Refining a minibinder against a MobA/MobL domain protein

Target, a MobA/MobL domain-containing protein from Bacillota: MAIYHLSLKTISRSKGQSAVASSAYRSGSKLKDRETGETKDFTKKHGVAYSEIQLPPQAPAEYRDREVLWNAVQDKESKSNAQLAREVEVALPAELDRETQKKLVHDYVQQNFVDRGMCADWSIHDKEDGNPHAHIMLTTRAIKKTVRGRRNRRAPTY

Starting binder, 85 residues: QSKKEKKKILKIYKLMLSALLQAIKASRGGKDEDEFLTKDVTITFYFDDGNILVVATIKNADDDDDEEVIIIKIKEDDEDDDDDD

Computed backbone of the complex, before any changes:
Amino acid sequence: MAIYHLSLKTISRSKGQSAVASSAYRSGSKLKDRETGETKDFTKKHGVAYSEIQLPPQAPAEYRDREVLWNAVQDKESKSNAQLAREVEVALPAELDRETQKKLVHDYVQQNFVDRGMCADWSIHDKEDGNPHAHIMLTTRAIKKTVRGRRNRRAPTY
Amino acid sequence: QSKKEKKKILKIYKLMLSALLQAIKASRGGKDEDEFLTKDVTITFYFDDGNILVVATIKNADDDDDEEVIIIKIKEDDEDDDDDD
Repeated sequence: MAIYHLSLKTISRSKGQSAVASSAYRSGSKLKDRETGETKDFTKKHGVAYSEIQLPPQAPAEYRDREVLWNAVQDKESKSNAQLAREVEVALPAELDRETQKKLVHDYVQQNFVDRGMCADWSIHDKEDGNPHAHIMLTTRAIKKTVRGRRNRRAPTY
Repeated sequence: QSKKEKKKILKIYKLMLSALLQAIKASRGGKDEDEFLTKDVTITFYFDDGNILVVATIKNADDDDDEEVIIIKIKEDDEDDDDDD
């Protein structure tokens, strides 16, 4: 019998969470949280096998920098109970090679989230315990083209 | 890994990913974008002797009282197993 887990969860201020800290941890990066002035440094974390940001074509190119992206999100989502990101966690088949795993995650993220205007920041974790998995952080709002003098009420521009 | 084994694994994985979207749509009041953004979903797949049991828990992100559990049983019997190479 084989068992696979998948979850979709929020990253929210009401849970005491930070999008910058969450992204730094998932990607094994050093990012400054400009809201608090704190630097979150997970560069010595083991088991981060791959990380990638996928953007819709209308997104500012600077959002390929995790620090820029997630600080922009936190600036926009300022309520004390704001949902800062959605996270998909999905088990990866350990039997597949890394390139196949990357392609599966990439295509899933593109087809279901980025094509809908969300920015995605995802990482593959593998601690060589037979349980590789992906963490996919998604913006909660879609990036849309700004029409002169008008804003989409559900998908504000970051 | 053999080509046939990779093909089976990819089919299973695509089923897992498709089930996430279906579970979101099947939740109470199932609506497109708004429902996706507000729901927490956990899905577990159990694979045993050509049987697939899918257990999905769906709830609003801010409301622990409002939980739905969806159970789907799937038999894995119509598979194109032939190897053309």

The site combined an exposed strand edge with a neighbouring hydrophobic surface. The binder's first strand paired with the target's N-terminal strand, with binder V41, I43, F45 and F47 hydrogen-bonding through their backbones to target L8, L6, Y4 and A2. The binder's first helix lay alongside, covering target V90, P93, L104 and Y108, and the loop between helix and strand reached target R86, F113 and M118.

Every structure and outcome here reflects how a prediction model saw the interface, and none was measured in a lab. In each round, one or two swaps were made in the reference, meaning the best binder up to that point, and the variant was compared with it.

Round 1. With T42→L, the variant was predicted to bind better, and it became the reference. On the binder's pairing strand, threonine had only grazed target L6, S7 and K9, and leucine just as lightly brushed L6 and S7. Elsewhere, binder F36 lost its backbone hydrogen bond to target R86, and binder D48 left target M1. Leucine offers more nonpolar surface, but the contacts did not explain the gain.

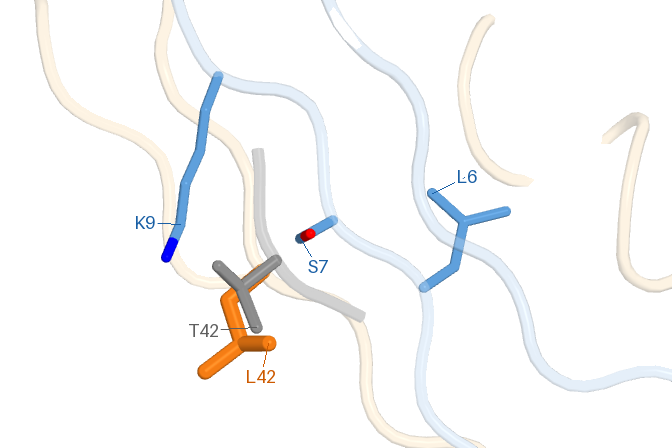
T42→L beside target L6, S7 and K9, with the old side chain in gray, the new one in orange and target residues in blue. These views use one predicted model apiece and draw its polar contacts as dashes; the text goes by what most predictions agree on, which may be fewer bonds.

Round 2. K6→Y with I52→V went against the reference, and the predicted advantage lay heavily with the reference. Early in the binder's helix, K6 had rested against target L96 and T100 and hydrogen-bonded to T100. Tyrosine kept only the packing with T100, and binder L10 came away from both residues. Position 52, on the second strand, had no consistent contact either way. A rigid ring may have unseated this end of the helix, although the two swaps were not separated.

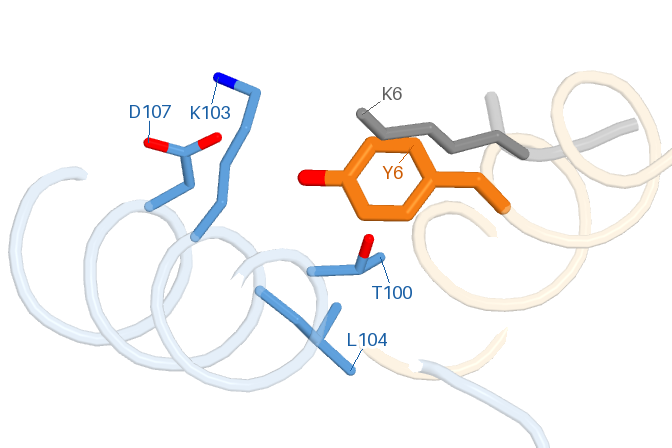
K6→Y near target T100, K103, L104 and D107, with the old binder superposed on the new pose.

Round 3. For V41→K with F45→E, the computed binding outlook was strongly negative. Both binder residues had done double duty on the pairing strand, with backbone hydrogen bonds and side-chain packing, V41 to target L8 and F45 to target Y4. The variant could not be placed reliably on the target. Charged groups are costly to bury, so putting them where hydrophobic side chains had been probably undermined the pairing.

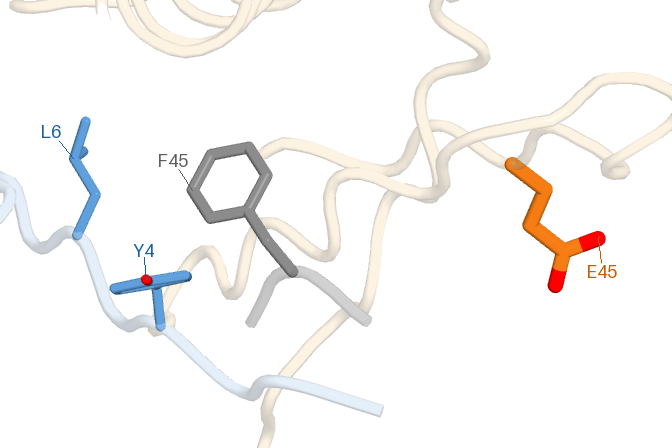
F45→E beside target Y4 and L6, with the variant superposed on the earlier design's pose.

Round 4. The R28→D variant, modelled with the target, appeared to be a weaker binder. Neither side chain at this binder loop position touched the target consistently. Binder I24 gained contact with target L8, while binder Y13 lost target Y4. Reversing the charge might have disturbed a loop already rich in acidic residues, but no direct contact accounted for the result.

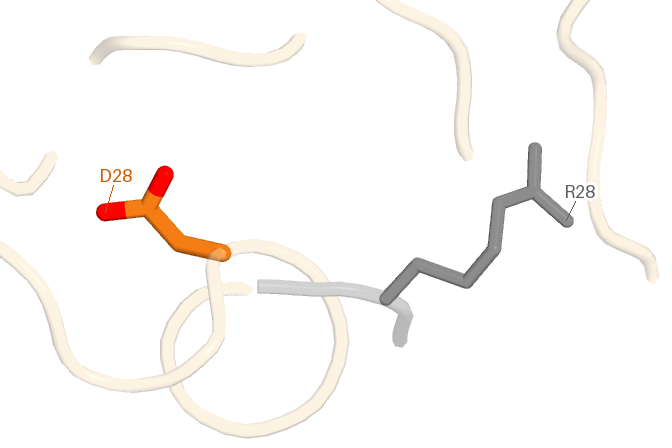
R28→D, with the old binder superposed on the new pose and no target residue near enough to draw.

Round 5. Combining K6→L and L42→V was predicted to weaken binding. Leucine at binder position 6 only skimmed target L96 and gave up the lysine's contact with T100, hydrogen bond included. Valine at 42 remained marginal, near target L6, S7 and K9. Some contacts formed around the loop, but binder Y13 and F45 both lost target Y4, and binder L17 lost target V90. As in round 2, a partner swap left the lysine's contribution uncertain.

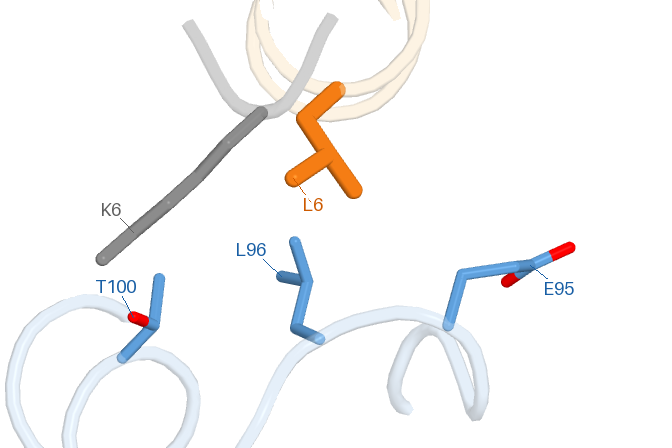
K6→L beside target E95, L96 and T100.

Round 6. Between F36→L and the reference, the prediction favored the reference. The binder's loop phenylalanine had bridged target L8 and F113. Leucine kept F113 and made a backbone hydrogen bond to target R86, but no longer reached L8, and neighbouring binder L37 stopped packing against R86. In this setting, the smaller side chain seemed to fill the hydrophobic patch less well.

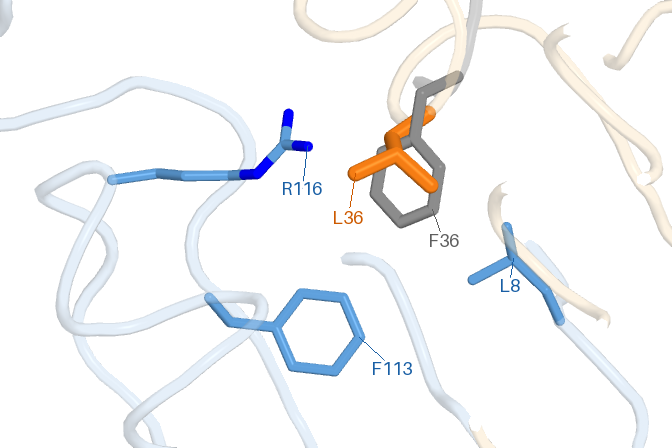
F36→L among target L8, F113 and R116.

Round 7. For Q1→L with F36→G, the predicted outlook was weaker binding. The binder's first residue lay against target E95 before and after. Glycine at 36 lost both target L8 and F113, leaving only a glancing contact with Q83. Binder I24 picked up those two hydrophobic partners, but farther along the helix L10 lost target L96 and T100. Removing the loop's anchor and adding flexibility was the likelier cause, though this pair could not establish it.

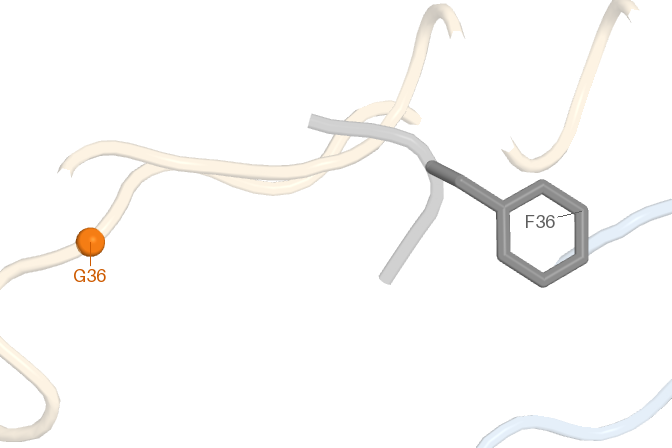
F36→G, with the old binder superposed on the new pose and no target residue close enough to show.

Round 8. In the modelled complex, L17→F looked like a weaker binder. Leucine, midway along the binder's helix, had nestled against target V90, L104 and Y108. Phenylalanine kept these and also reached target L6. Other contacts shifted, however: binder Y13 gained target A91, while binder L10, F45 and F47 lost packing with target T100, Y4 and A2, respectively. The larger ring may have gained local contact at the expense of the fit around it.

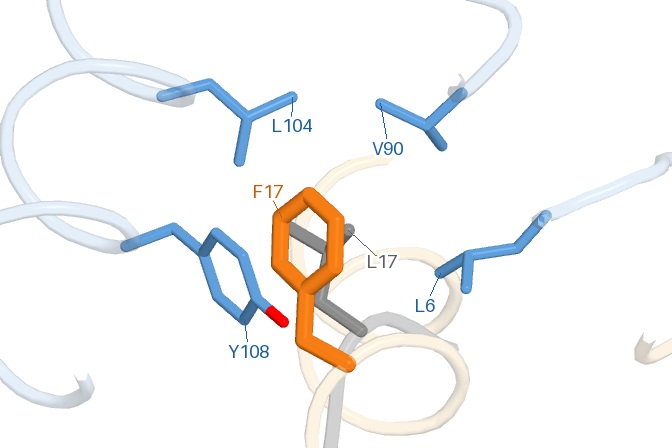
L17→F among target L6, V90, L104 and Y108.

Round 9. With F36→Y and V41→Q, predicted binding was far worse, and no dependable bound arrangement emerged. Binder F36 and V41 had both leaned on target L8, with F36 also meeting F113 and V41 contributing backbone pairing. Each swap introduced a polar group into that hydrophobic cluster, a plausible problem, although their shares of the loss were unknown.

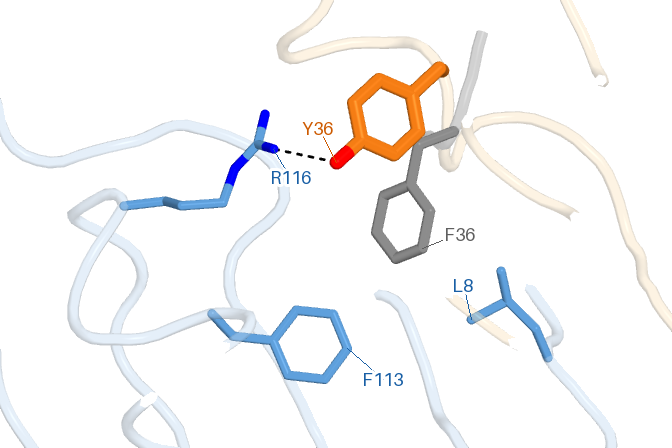
F36→Y beside target L8, F113 and R116.

Round 10. Setting T38→P against the reference gave the reference the predicted advantage. Threonine and proline alike made only fleeting contact with target R86 from the binder's loop. Elsewhere, binder I24 replaced L20 against target L8, binder F45 lost its packing with target Y4, and binder R28 came near the like-charged target R116. Proline restricts the backbone, so it may have reshaped the loop and shifted its neighbours.

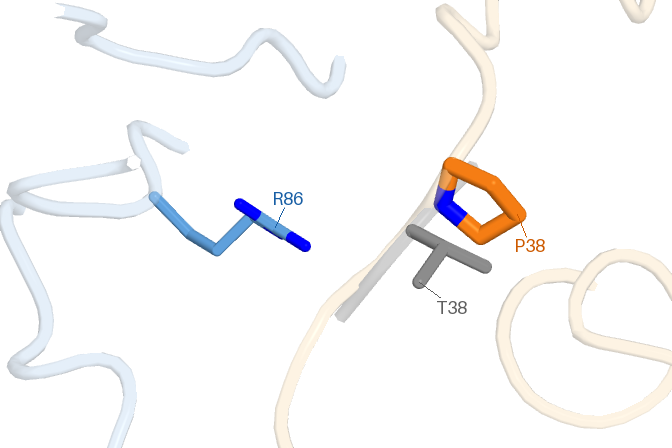
T38→P next to target R86.

Round 11. For Y13→R with D40→M, the computed binding outlook was very poor. Binder Y13 had sat on the helix face against target Y4, L92, P93 and L104, while D40, on the strand, had only brushed target L8, K9 and T10. The model found no convincing placement for the variant. A charge on that largely nonpolar surface was a reasonable suspect, but the methionine could also have contributed.

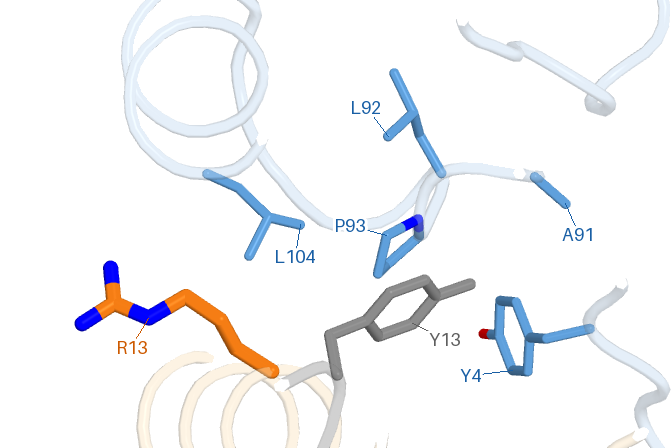
Y13→R among target Y4, A91, L92, P93 and L104.

Round 12. The variant carrying K39→S and L42→M appeared, in modelling, to be a much weaker binder, with no well-defined position on the target. Both strand residues had been peripheral in the reference, binder K39 grazing target L8 and binder L42 grazing target L6 and S7. Such light contacts did not explain so large a drop.

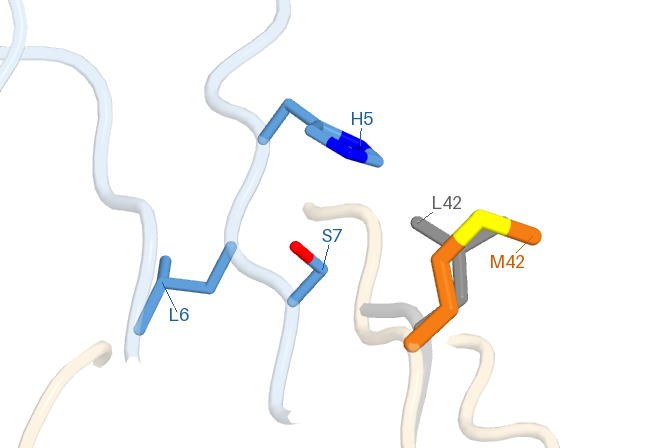
L42→M beside target H5, L6 and S7.

Round 13. Y13→A with L37→I was predicted to improve binding, and both swaps were carried into the new reference. Alanine on the binder's helix kept target P93 and L104 but gave up Y4 and L92, and binder M16 now reached P93. In the loop, isoleucine kept target T140 while losing the leucine's packing and backbone hydrogen bond with R86. Each new residue thus touched less than its predecessor. A small nonpolar side chain at 13 may have let the helix settle differently, but neither swap could take the credit alone.

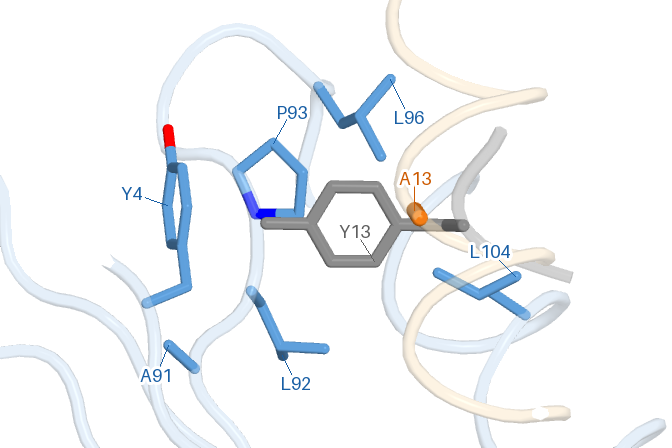
Y13→A among target Y4, A91, L92, P93, L96 and L104.

Round 14. Y46→I against the reference was a predicted tie, so the tyrosine stayed. On the binder's pairing strand, it had covered target M1 and I3. Isoleucine kept only M1, and binder F47 lost its packing with target A2. These side-chain contacts near the end of the pairing apparently mattered little, and isoleucine is well suited to a strand.

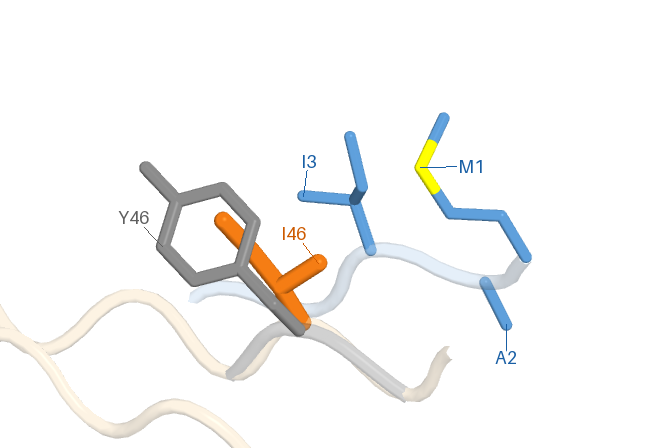
Y46→I beside target M1, A2 and I3.

Round 15. The computed binding outlook for F36→L with D40→N was positive, and the pair entered the reference. Binder F36 had by then been touching target L8, R86, F113 and L138. Leucine instead lay against F113 and M118 and made a backbone hydrogen bond to R86. At binder position 40, a salt bridge with target R86 gave way to hydrogen bonds with both T10 and R86. F36→L alone had fared worse in round 6, so the asparagine may have made the difference, but positions 13 and 37 had also changed since then.

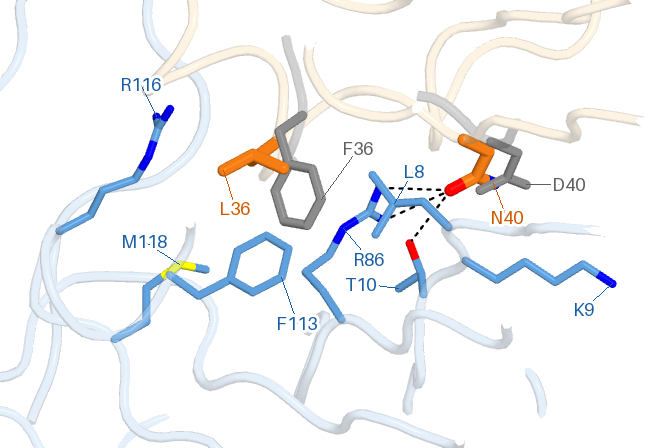
F36→L and D40→N among target L8, K9, T10, R86, F113, R116 and M118.

Round 16. Modelled with the target, M16→R with L42→N seemed a far weaker binder and yielded no trustworthy complex. Binder M16 had spanned target Y4 and P93 from the helix, whereas L42 had only skirted target L6 and S7. Losing that methionine's nonpolar packing could explain the drop, but so could asparagine, which is generally less comfortable in a strand.

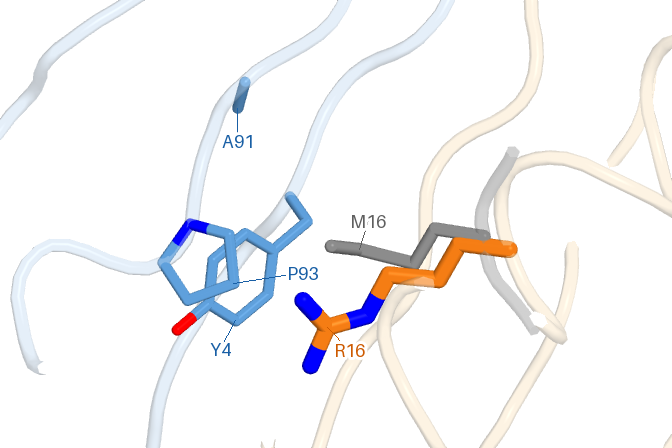
M16→R beside target Y4, A91 and P93.

Round 17. With I12→R, binding was predicted to be better, and the variant became the reference. Isoleucine at this binder helix position had made no lasting target contact, and arginine only just reached target A2. Binder K6 meanwhile lost a salt bridge with target D97. Arginine may suit a position at the interface's rim better than a hydrophobic residue, but the contacts offered no clear explanation.

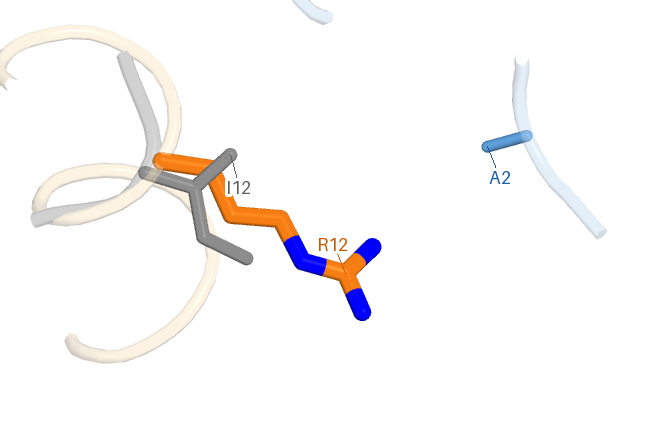
I12→R near target A2.

Round 18. T38→P was compared with the updated reference, and the predicted advantage stayed with the reference. Binder T38 had grazed target R86, while proline settled against target Q83. Binder L36 lost its backbone hydrogen bond to target R86, N40 lost its bond to target T10, and K25 approached the like-charged target R116. As in round 10, binder I24 replaced L20 at target L8, again suggesting that proline rearranged the loop and the adjoining helix.

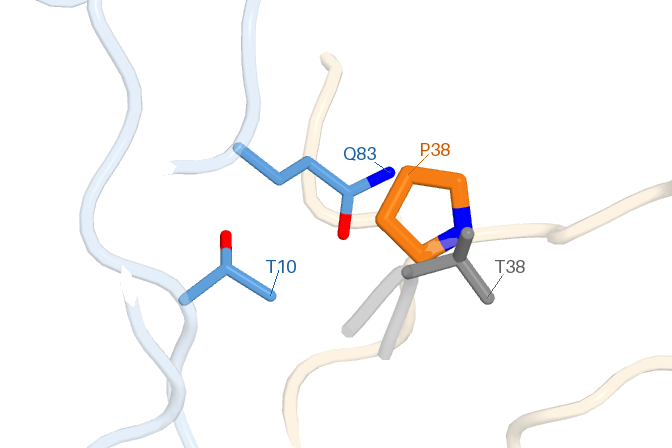
T38→P near target T10 and Q83, with the old binder superposed on the new pose.

The best design overall came from round 17 and carried I12→R, Y13→A, F36→L, L37→I, D40→N and T42→L. It was predicted to bind far better than the starting binder, with a confidently modelled interface.

Final binder: QSKKEKKKILKRAKLMLSALLQAIKASRGGKDEDELITKNVLITFYFDDGNILVVATIKNADDDDDEEVIIIKIKEDDEDDDDDD

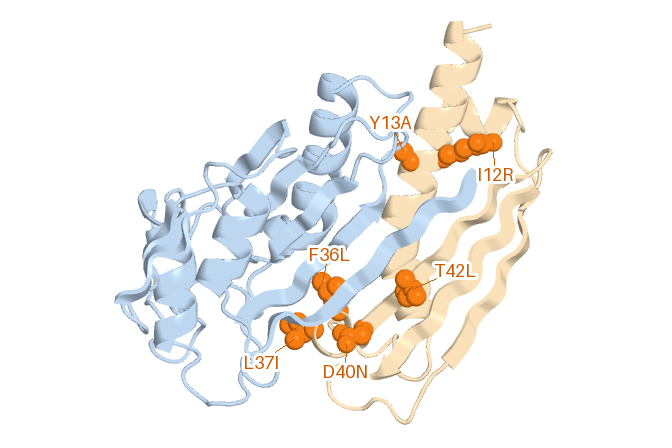
The whole final complex, with the target in pale blue, the binder in pale orange and side chains that differ from the start as orange spheres.

For this target, the predictions favored an intact strand pairing, with hydrophobic side chains at binder positions 41, 43, 45 and 47 against target L8, L6 and Y4, and T44 hydrogen-bonding to target H5. Leucine was preferred to threonine at binder 42, while 46 accepted tyrosine or isoleucine. On the helix, the favored face was nonpolar and modest in size: binder I9, A13 and M16 around target P93, L17 against V90, L104 and Y108, and L20 against L6, L8 and V88. Arginine suited the rim at binder 12. In the loop, they favored a hydrophobic residue at binder 36 against target F113, with leucine coming out ahead only in the later setting, alongside an N40 that bonded to target T10 and R86.

The predictions argued against phenylalanine at binder 17, aspartate at 28 and proline at 38. Less certainly, because these were tried only in pairs, they also disfavored replacing binder K6, glycine at 36, and charged or polar substitutions at the hydrophobic positions 13, 16, 36, 41 and 45. Throughout, extra contact at one residue was a poor guide to predicted binding, and the fit of helix, loop and strand together seemed to matter more.